Substitutions in a minibinder against an Anaplasma phagocytophilum molybdopterin oxidoreductase domain-containing protein

Target sequence, possibly a single domain of the protein: MIEAADFCLLINADLRVDAPIINARVRKQYLERGMRIASIGCNFSYNYQVDHLGDDMALLGEICNGDHEICKALMAAEHPMIILGQDAIVGDKGHAVLMNVLRIARKFNIVRDGWNGFNVLHKAAARVGDLYIGFIP

Starting minibinder, 64 residues: NYKEELVSKYVKKFKEKGFDVSKDQLLNFFKGDGSDDDMDYEELKFILNALLYIMQNGFYFSLN

Backbone model:
């Protein structure tokens, strides 16, 4: 699934520490296919280009409303994906974060017939190189 | 309204999968950021299905 993606939005996901095998897959897709990668949340240092959009989860609301420059790239992507860090949804505002992420997934066709790019990073599954979830709508 | 009817249907679906989630818990999920006023039936259904799937896969989060 990563190997078919052309856009990856990281949301509070530390691939280098929590998911090194997934990190290698994302880096390979960037280098070999030019996949664009953006991040929201913690600003982690990567050995490949990641456009850090900011630390504030309010950015998710802006993206939902189409009020962010990344929205054009998300809409234009043929195979967009999200990697949502587990820690983003267990906090005090976790339900609001998850709501906005799901609205983005629907708005930008990240989950559709023939493509499921929505993923949650589960620490146990990520250690063995698996993304835990795509889901069936 | 359709929102409460659909949520009630999904409370039953959650229970069938082994999750004891109340109607109020699901309704409160959509209340928190004020965006539910614009949510149509298909978006609400999409989100409810996604929540069901996420919970089946062992992710815990507060619905309140």
């Amino acid at each position: 699934m990563i190997e078919a993606a052309d856009f990856c939005l990281l949301i509070n996901a530390d691939l280098r520490v929590d998911a090194p095998i997934i990190n290698a897959r994302v880096r390979k897709q960037y280098l070999e296919r030019g996949m664009r990668i953006a991040s929201i949340g913690c600003n982690f240092s990567y050995n490949y280009q990641v456009d850090h959009l900011g630390d504030d989860m309010a950015l998710l609301g802006e993206i939902c409303n189409g009020d962010h420059e990344i929205c054009k790239a998300l809409m234009a992507a043929e195979h967009p994906m999200i990697i949502l860090g587990q820690d983003a949804i267990v906090g005090d505002k976790g339900h609001a974060v998850l709501m906005n992420v799901l609205r983005i997934a629907r708005k930008f066709n990240i989950v559709r017939d023939g493509w499921n790019g929505f993923n949650v990073l589960h620490k146990a599954a990520a250690r063995v190189g698996d993304l835990y979830i795509g889901f069936i709508p | 309204n359709y929102k409460e009817e659909l949520v009630s249907k999904y409370v039953k679906k959650f229970k069938e999968k082994g999750f004891d989630v109340s109607k109020d818990q699901l309704l409160n999920f959509f209340k928190g950021d004020g965006s539910d006023d614009d949510m149509d039936y298909e978006e609400l259904k999409f989100i409810l299905n996604a929540l069901l799937y996420i919970m089946q896969n062992g992710f815990y989060f507060s619905l309140n």

The site centred on a target helix bearing hydrophobic L98, M99 and L102, with H95 toward one end and basic R103 and R106 toward the other. It extended to target Q86, I89, V90 and G91, strand residues F118 and V120, and loop residues including V111, Y132 and F135. The starting binder met it with helices 2 and 3 and the adjoining loops.

Nothing was measured in a lab: every structure was predicted, and every effect was judged by computation. Each mutant was built from the incumbent, the best design so far, and compared with it.

Mutant 1. E43D shortened a helix 3 glutamate that formed a salt bridge with target R103 and lay against R106. The predicted binding outlook was neutral, and the incumbent stayed. D43 paired with target R106 instead, so one salt bridge probably stood in for the other.

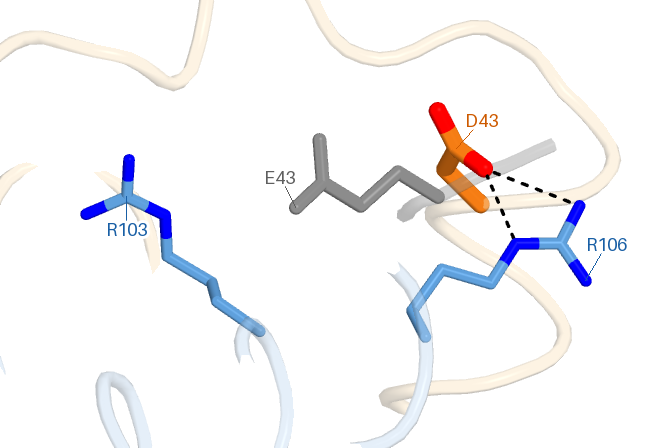
E43D, with the old side chain in gray, the new one in orange, and target R103 and R106 in blue. Throughout, dashed lines are the polar contacts of just the one model drawn; the description keeps to bonds found in a majority of the models.

Mutant 2. E43N removed the charge facing target R103, and A50K replaced a helix 3 alanine nestled against target L102 and F135. The modelled grip on the target loosened, and neither substitution was kept. The binder could not be placed reliably, leaving no new contacts to read. A long, charged lysine plausibly fitted badly against hydrophobic residues, but its effect was not separated from that of E43N.

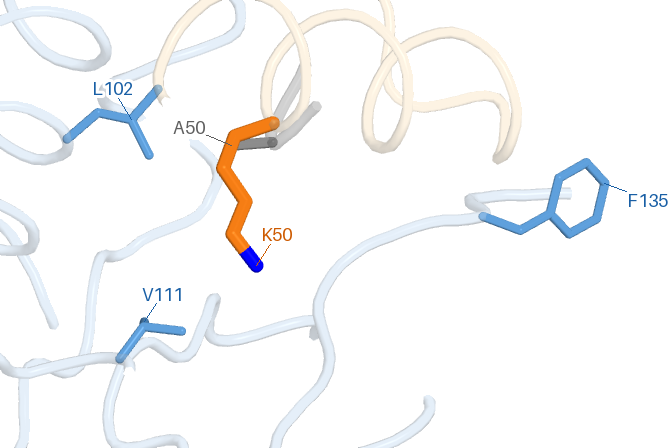
A50K with target L102, V111 and F135.

Mutant 3. F46K replaced a helix 3 ring that touched target L102, R106, V111 and F135. The complex was predicted to be looser than the incumbent's, and the mutant was dropped. Again no trustworthy binding arrangement emerged. Lysine probably suited neither the hydrophobic surface nor the positive charge of target R106.

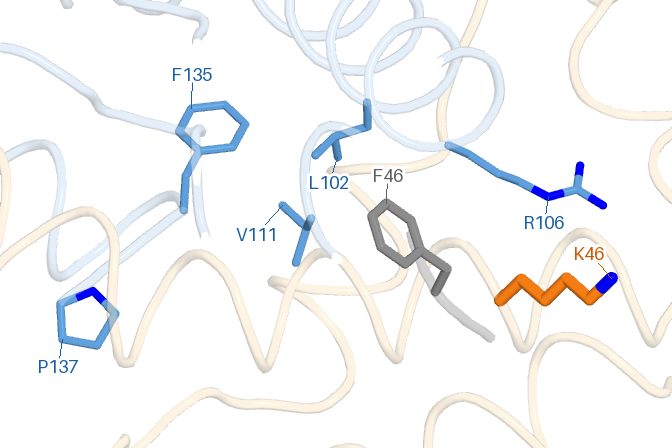
F46K with target L102, R106, V111 and F135.

Mutant 4. E43F put an aromatic ring in place of the glutamate beside target R103 and R106. With this substitution the computed complex held about as before, so E43 remained. F43 rested on target L102, R103 and R106, while binder F30 lost target M99 and binder F46 lost target R106. The new packing may have offset these losses and the missing salt bridge.

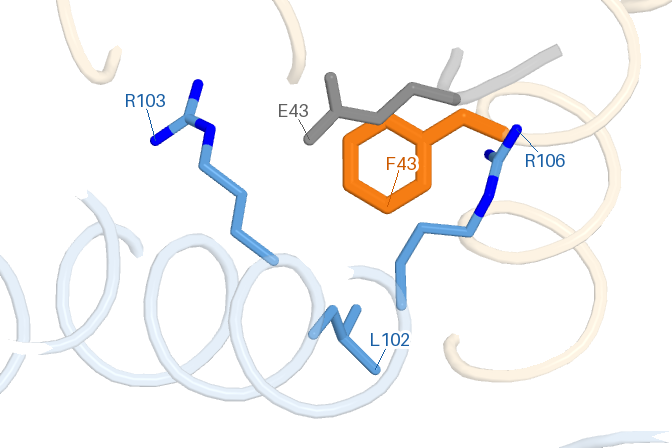
E43F with target L102, R103 and R106.

Mutant 5. Y53M replaced a helix 3 tyrosine that lay along target I133, G134 and F135 and hydrogen-bonded to the G134 backbone. The expected effect on binding was neutral, and the incumbent stood. M53 found no lasting contact, and the binder shifted on the target. The tyrosine's contacts apparently brought little net benefit.

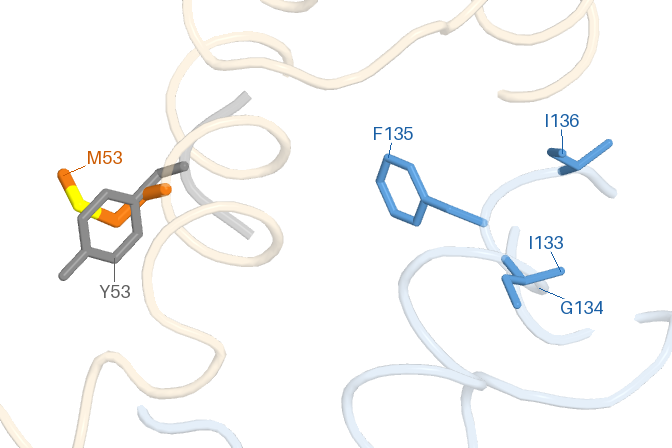
Y53M with target I133, G134, F135 and I136.

Mutant 6. I54M changed a helix 3 residue touching target L98 and F118, and Y60K changed a C-terminal loop residue that grazed target V90. The predicted grip tightened, and this mutant became the incumbent. M54 retained target L98, while K60 only brushed Q86, I89 and V90. Binder S62 gained hydrogen bonds to the backbone of target I89, V90 and G91, although binder S35 lost its bond to target R103 and binder F59 lost target Q86. Better seating of the loop may explain the gain, which could not be assigned to either substitution alone.

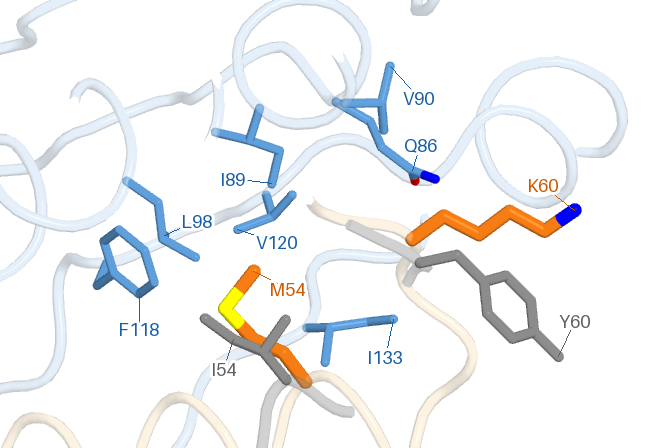
I54M and Y60K with target Q86, I89, V90, L98 and F118.

Mutant 7. F59V shrank a loop residue that contacted target V120, H122 and I133. The modelled complex was tighter than the incumbent's, and V59 was carried forward. Of those partners, valine kept only V120. Binder M39 and F46 lost target M99 and L102, respectively, and binder S62 lost its bond to target V90. These losses did not explain the improvement, though a smaller side chain may have let the loop settle more easily.

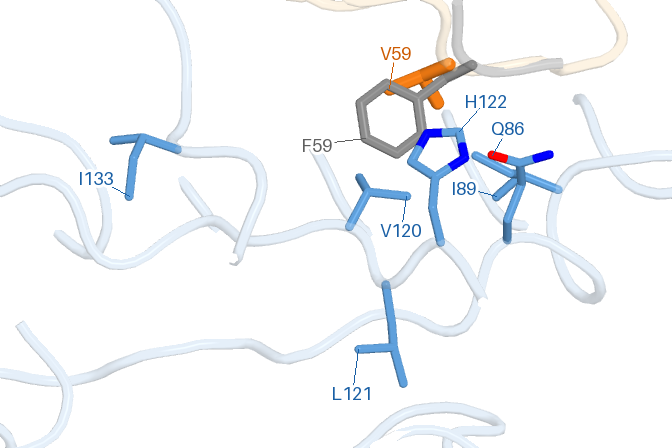
F59V with target Q86, V120, H122 and I133.

Mutant 8. F29Y added a hydroxyl to a helix 2 ring lying on target H95, L98 and M99, and I47V trimmed a helix 3 residue touching target L102. Owing to the pair, the predicted complex weakened greatly, and both were discarded. Y29 lost target L98, and V47 touched M99 instead of L102. Binder F46 regained target L102, and binder S62 traded its bond to target G91 for one to V90. Poorer coverage of the hydrophobic helix face was a plausible cause, and either substitution could have contributed.

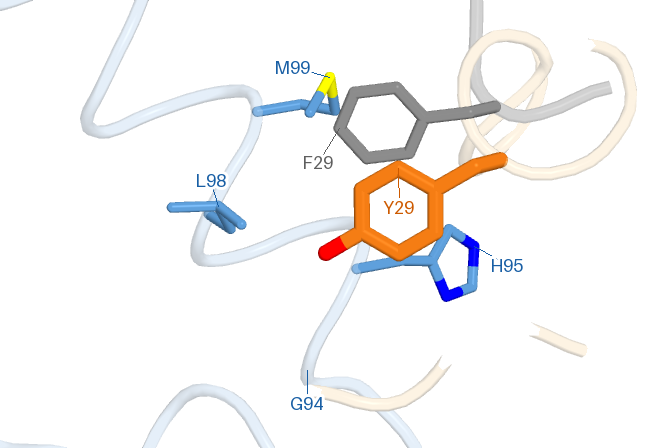
F29Y with target G94, H95, L98 and M99.

Mutant 9. F46L replaced the ring that now contacted target A105, R106, V111 and F135. The computed binding outlook was strongly negative, so F46 stayed. Leucine lost target A105 but kept the other partners, and binder S35 regained its bond to target R103. Hydrophobicity alone seemed insufficient here without the reach and flat face of phenylalanine.

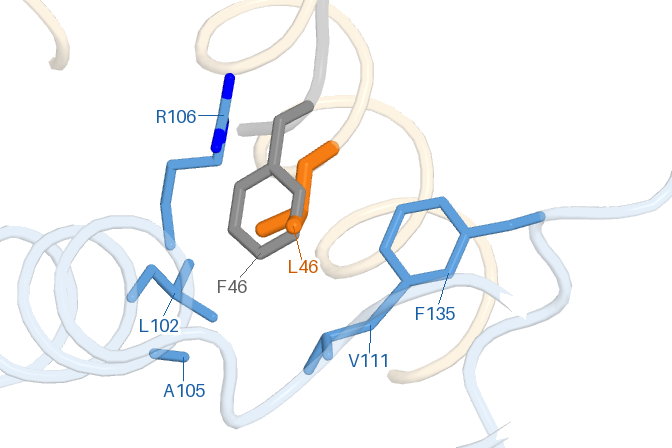
F46L with target A105, R106, V111 and F135.

Mutant 10. F61I altered a loop residue resting on target I89 and L98, and S62D replaced the serine bonded to the backbone of target I89 and G91. The modelled grip loosened, and the incumbent was retained. I61 reached only target L98, and D62 exchanged the serine's bonds for one from its own backbone to target H95. Binder Y53 lost its bond to target G134, though binder M39, F46 and M54 recovered earlier packing. Release of the loop from target I89 probably outweighed those gains.

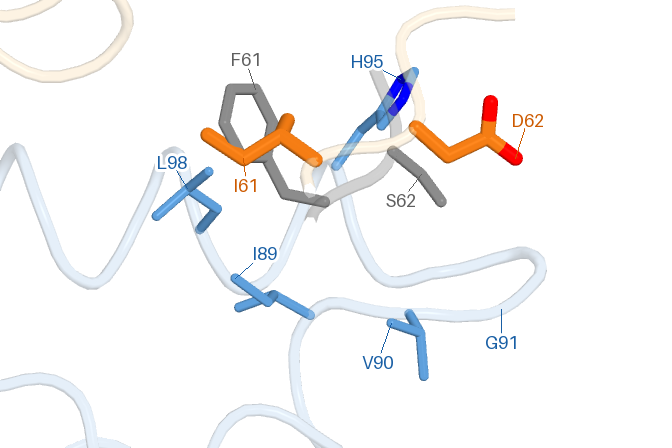
F61I and S62D with target I89, G91, H95 and L98.

Mutant 11. N49S shortened a helix 3 residue touching target P137, while S62D again replaced the serine bonded to target I89 and G91. The complex was predicted to be far looser than the incumbent's, and the pair was dropped. S49 merely grazed target F135, and D62 brushed I89, G91 and H95 without hydrogen bonds. Binder F46 lost target A105, while binder S35 bonded to target R103. Lost loop bonds offered an explanation for both S62D mutants, but neither isolated that substitution.

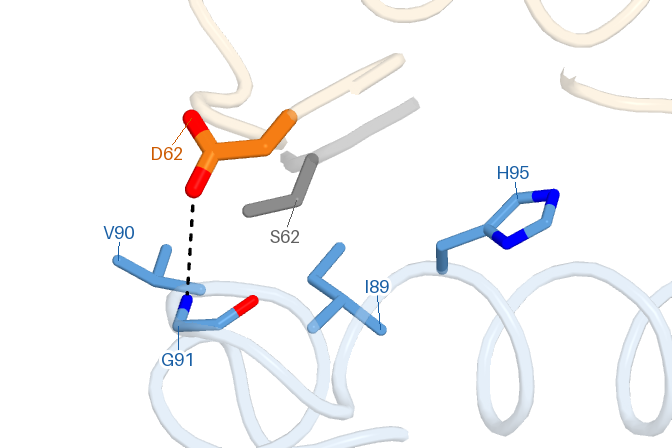
S62D with target I89, V90, G91 and H95.

Mutant 12. D20N changed a loop residue with no persistent target contact, and Y53A removed the ring lying along target I133, G134 and F135. With both in place the computed complex strengthened, making this the incumbent. N20 stayed out of contact, while A53 touched only target F135 and lacked the bond to G134. As with Y53M, the tyrosine appeared dispensable, but the contacts showed neither why the prediction improved nor which substitution was responsible.

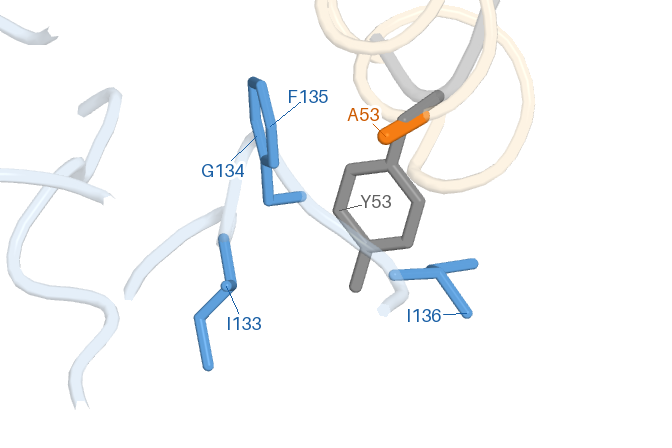
Y53A with target I133, G134, F135 and I136.

Mutant 13. F46V put a short, branched side chain where the ring met target A105, R106, V111 and F135. The predicted binding outlook was strongly negative, and the mutant was set aside. V46 reached only target R106. Binder A50 moved from target F135 to I136, and binder M39 picked up target R103. Together with the lysine and leucine results, this suggested that the patch needed a large aromatic side chain.

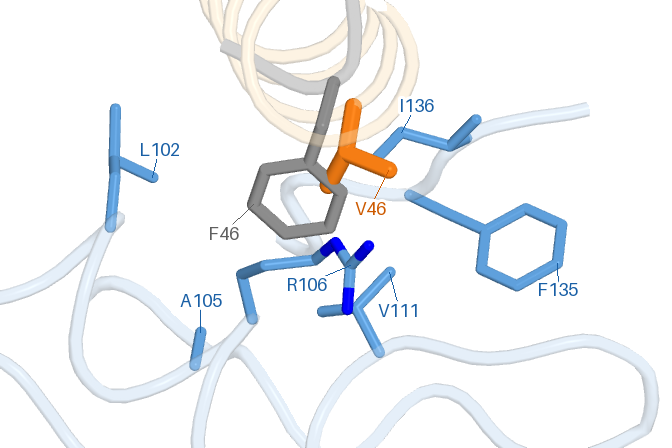
F46V with target A105, R106, V111 and F135.

Mutant 14. G32R replaced a loop glycine that had no stable target contact, and F61I replaced the ring on target I89 and L98. The modelled grip loosened sharply, and neither was kept. R32 leaned on target H95, which also gained a hydrogen bond from the backbone of binder F29. I61 lost target I89, and binder S62 lost its backbone bond to that residue. The loop's detachment from I89 was again a likely cause, although G32R could have added to the cost.

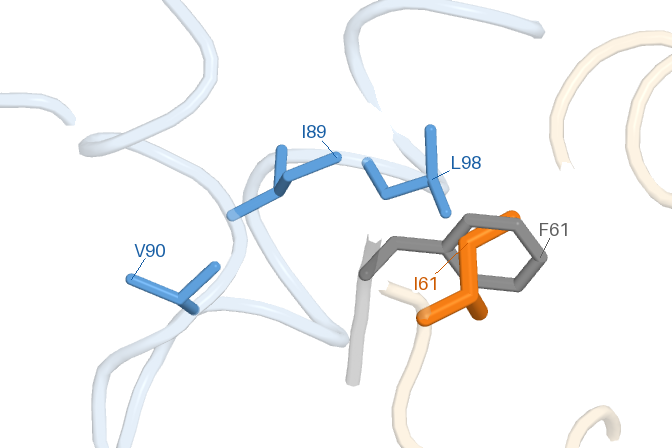
F61I with target I89, V90 and L98.

Mutant 15. G32R, at the same loop glycine, was combined with N49S, whose asparagine now only skimmed target F135. The predicted complex was much looser than the incumbent's, which stayed the reference. R32 lay against target H95 and hydrogen-bonded to it, and S49 still skimmed F135. Binder F46 and L51 gained target L102 and L98, respectively. These added contacts did not explain the decline; the loop may have depended on glycine's flexibility, but G32R was never tested alone.

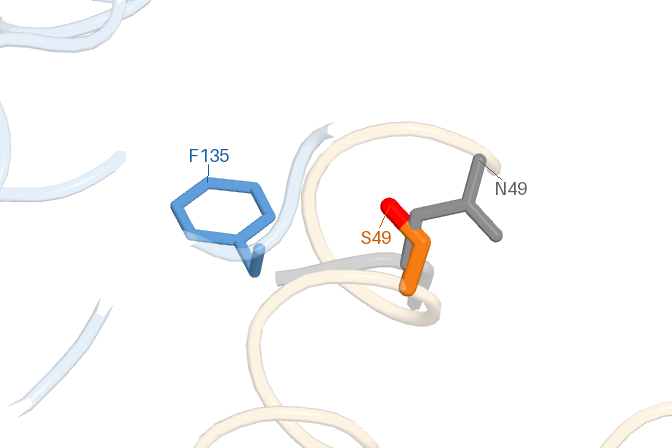
N49S with target F135.

Mutant 16. N49S and L51I changed helix 3 residues in faint contact with the target, the first at F135 and the second at L98 and L102. Owing to the pair, the modelled complex weakened, and the incumbent remained. S49 settled against target P137, while I51 had no consistent contact. Serine and isoleucine are both less suited to helices than leucine, but only the L51I change would be expected to cost helix stability, and the contacts left the cause unclear.

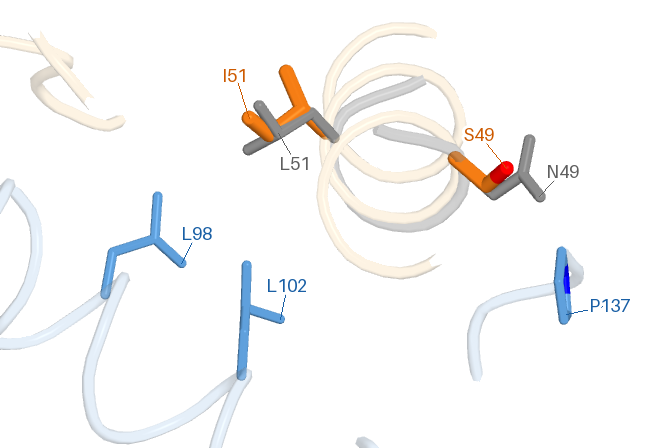
N49S and L51I with target L98, L102 and P137.

Mutant 17. F14M changed a helix 1 residue with no regular target contact, and E42D shortened a helix 3 glutamate that grazed target R106. The computed binding outlook was neutral, and neither was adopted. M14 remained out of contact and D42 still grazed R106, while binder L51 and N57 gained target L98 and I133, respectively. Both substitutions were probably too conservative and peripheral to matter.

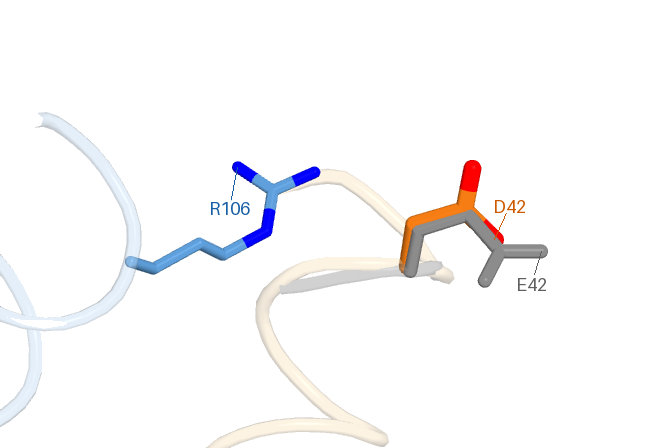
E42D with target R106.

Mutant 18. F61I alone replaced the loop phenylalanine spanning target I89 and L98. The predicted grip loosened greatly, so F61 was retained. I61 kept target L98 but lost I89, and the backbone bond from binder S62 to I89 disappeared, although binder N57 gained target I133. The same losses occurred in every F61I mutant, suggesting that the ring both covered hydrophobic surface and positioned the neighbouring backbone for hydrogen bonding.

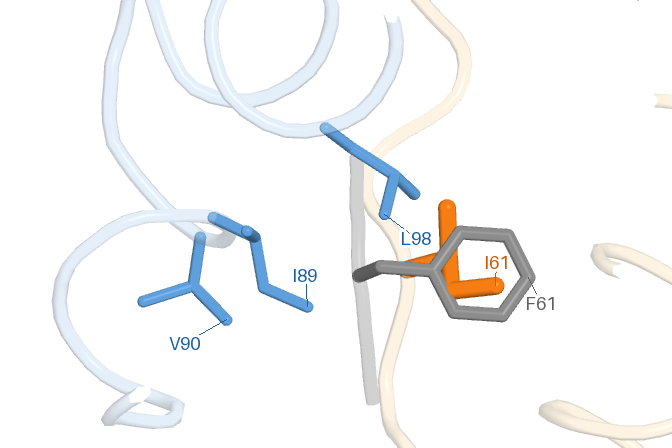
F61I with target I89, V90 and L98.

The best design overall was mutant 12, which carried D20N, Y53A, I54M, F59V and Y60K. Its predicted binding was far better than that of the starting binder, and its interface was modelled with confidence.

Final sequence: NYKEELVSKYVKKFKEKGFNVSKDQLLNFFKGDGSDDDMDYEELKFILNALLAMMQNGVKFSLN

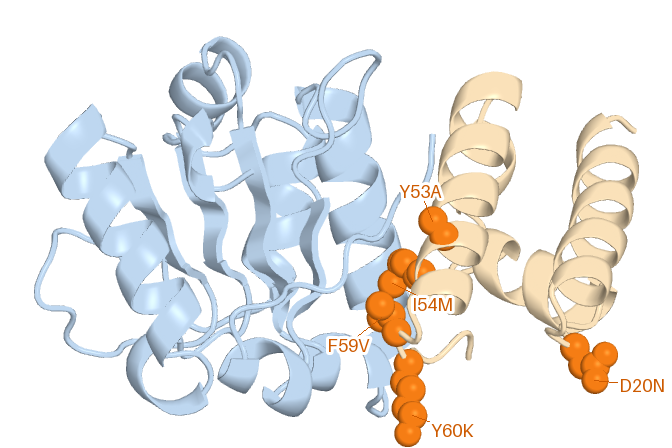
The whole final complex, with the target in pale blue, the binder in pale orange, and side chains that differ from the start as orange spheres.

The predictions favored a binder with phenylalanine at two positions: F46 against target A105, R106, V111 and F135, and F61 across target I89 and L98. Binder F29, F30, M39, I47, A50 and M54 covered the hydrophobic face formed by target L98, M99 and L102, while binder S62 bonded to the target backbone at I89 and V90. Compact valine was preferred to phenylalanine at binder position 59, and alanine sufficed at 53. Position 43, beside the target's arginines, accepted either acidic residue or phenylalanine.

The clearest changes to avoid were smaller aliphatic side chains at binder positions 46 and 61, and lysine at 46. The predictions also disfavored mutants that introduced charge at 32, 50 or 62, carried N49S, or combined F29Y with I47V, although that evidence came only from paired substitutions. Extra contacts did not reliably help: the favored designs kept both aromatic anchors and held the C-terminal loop against the backbone of target I89.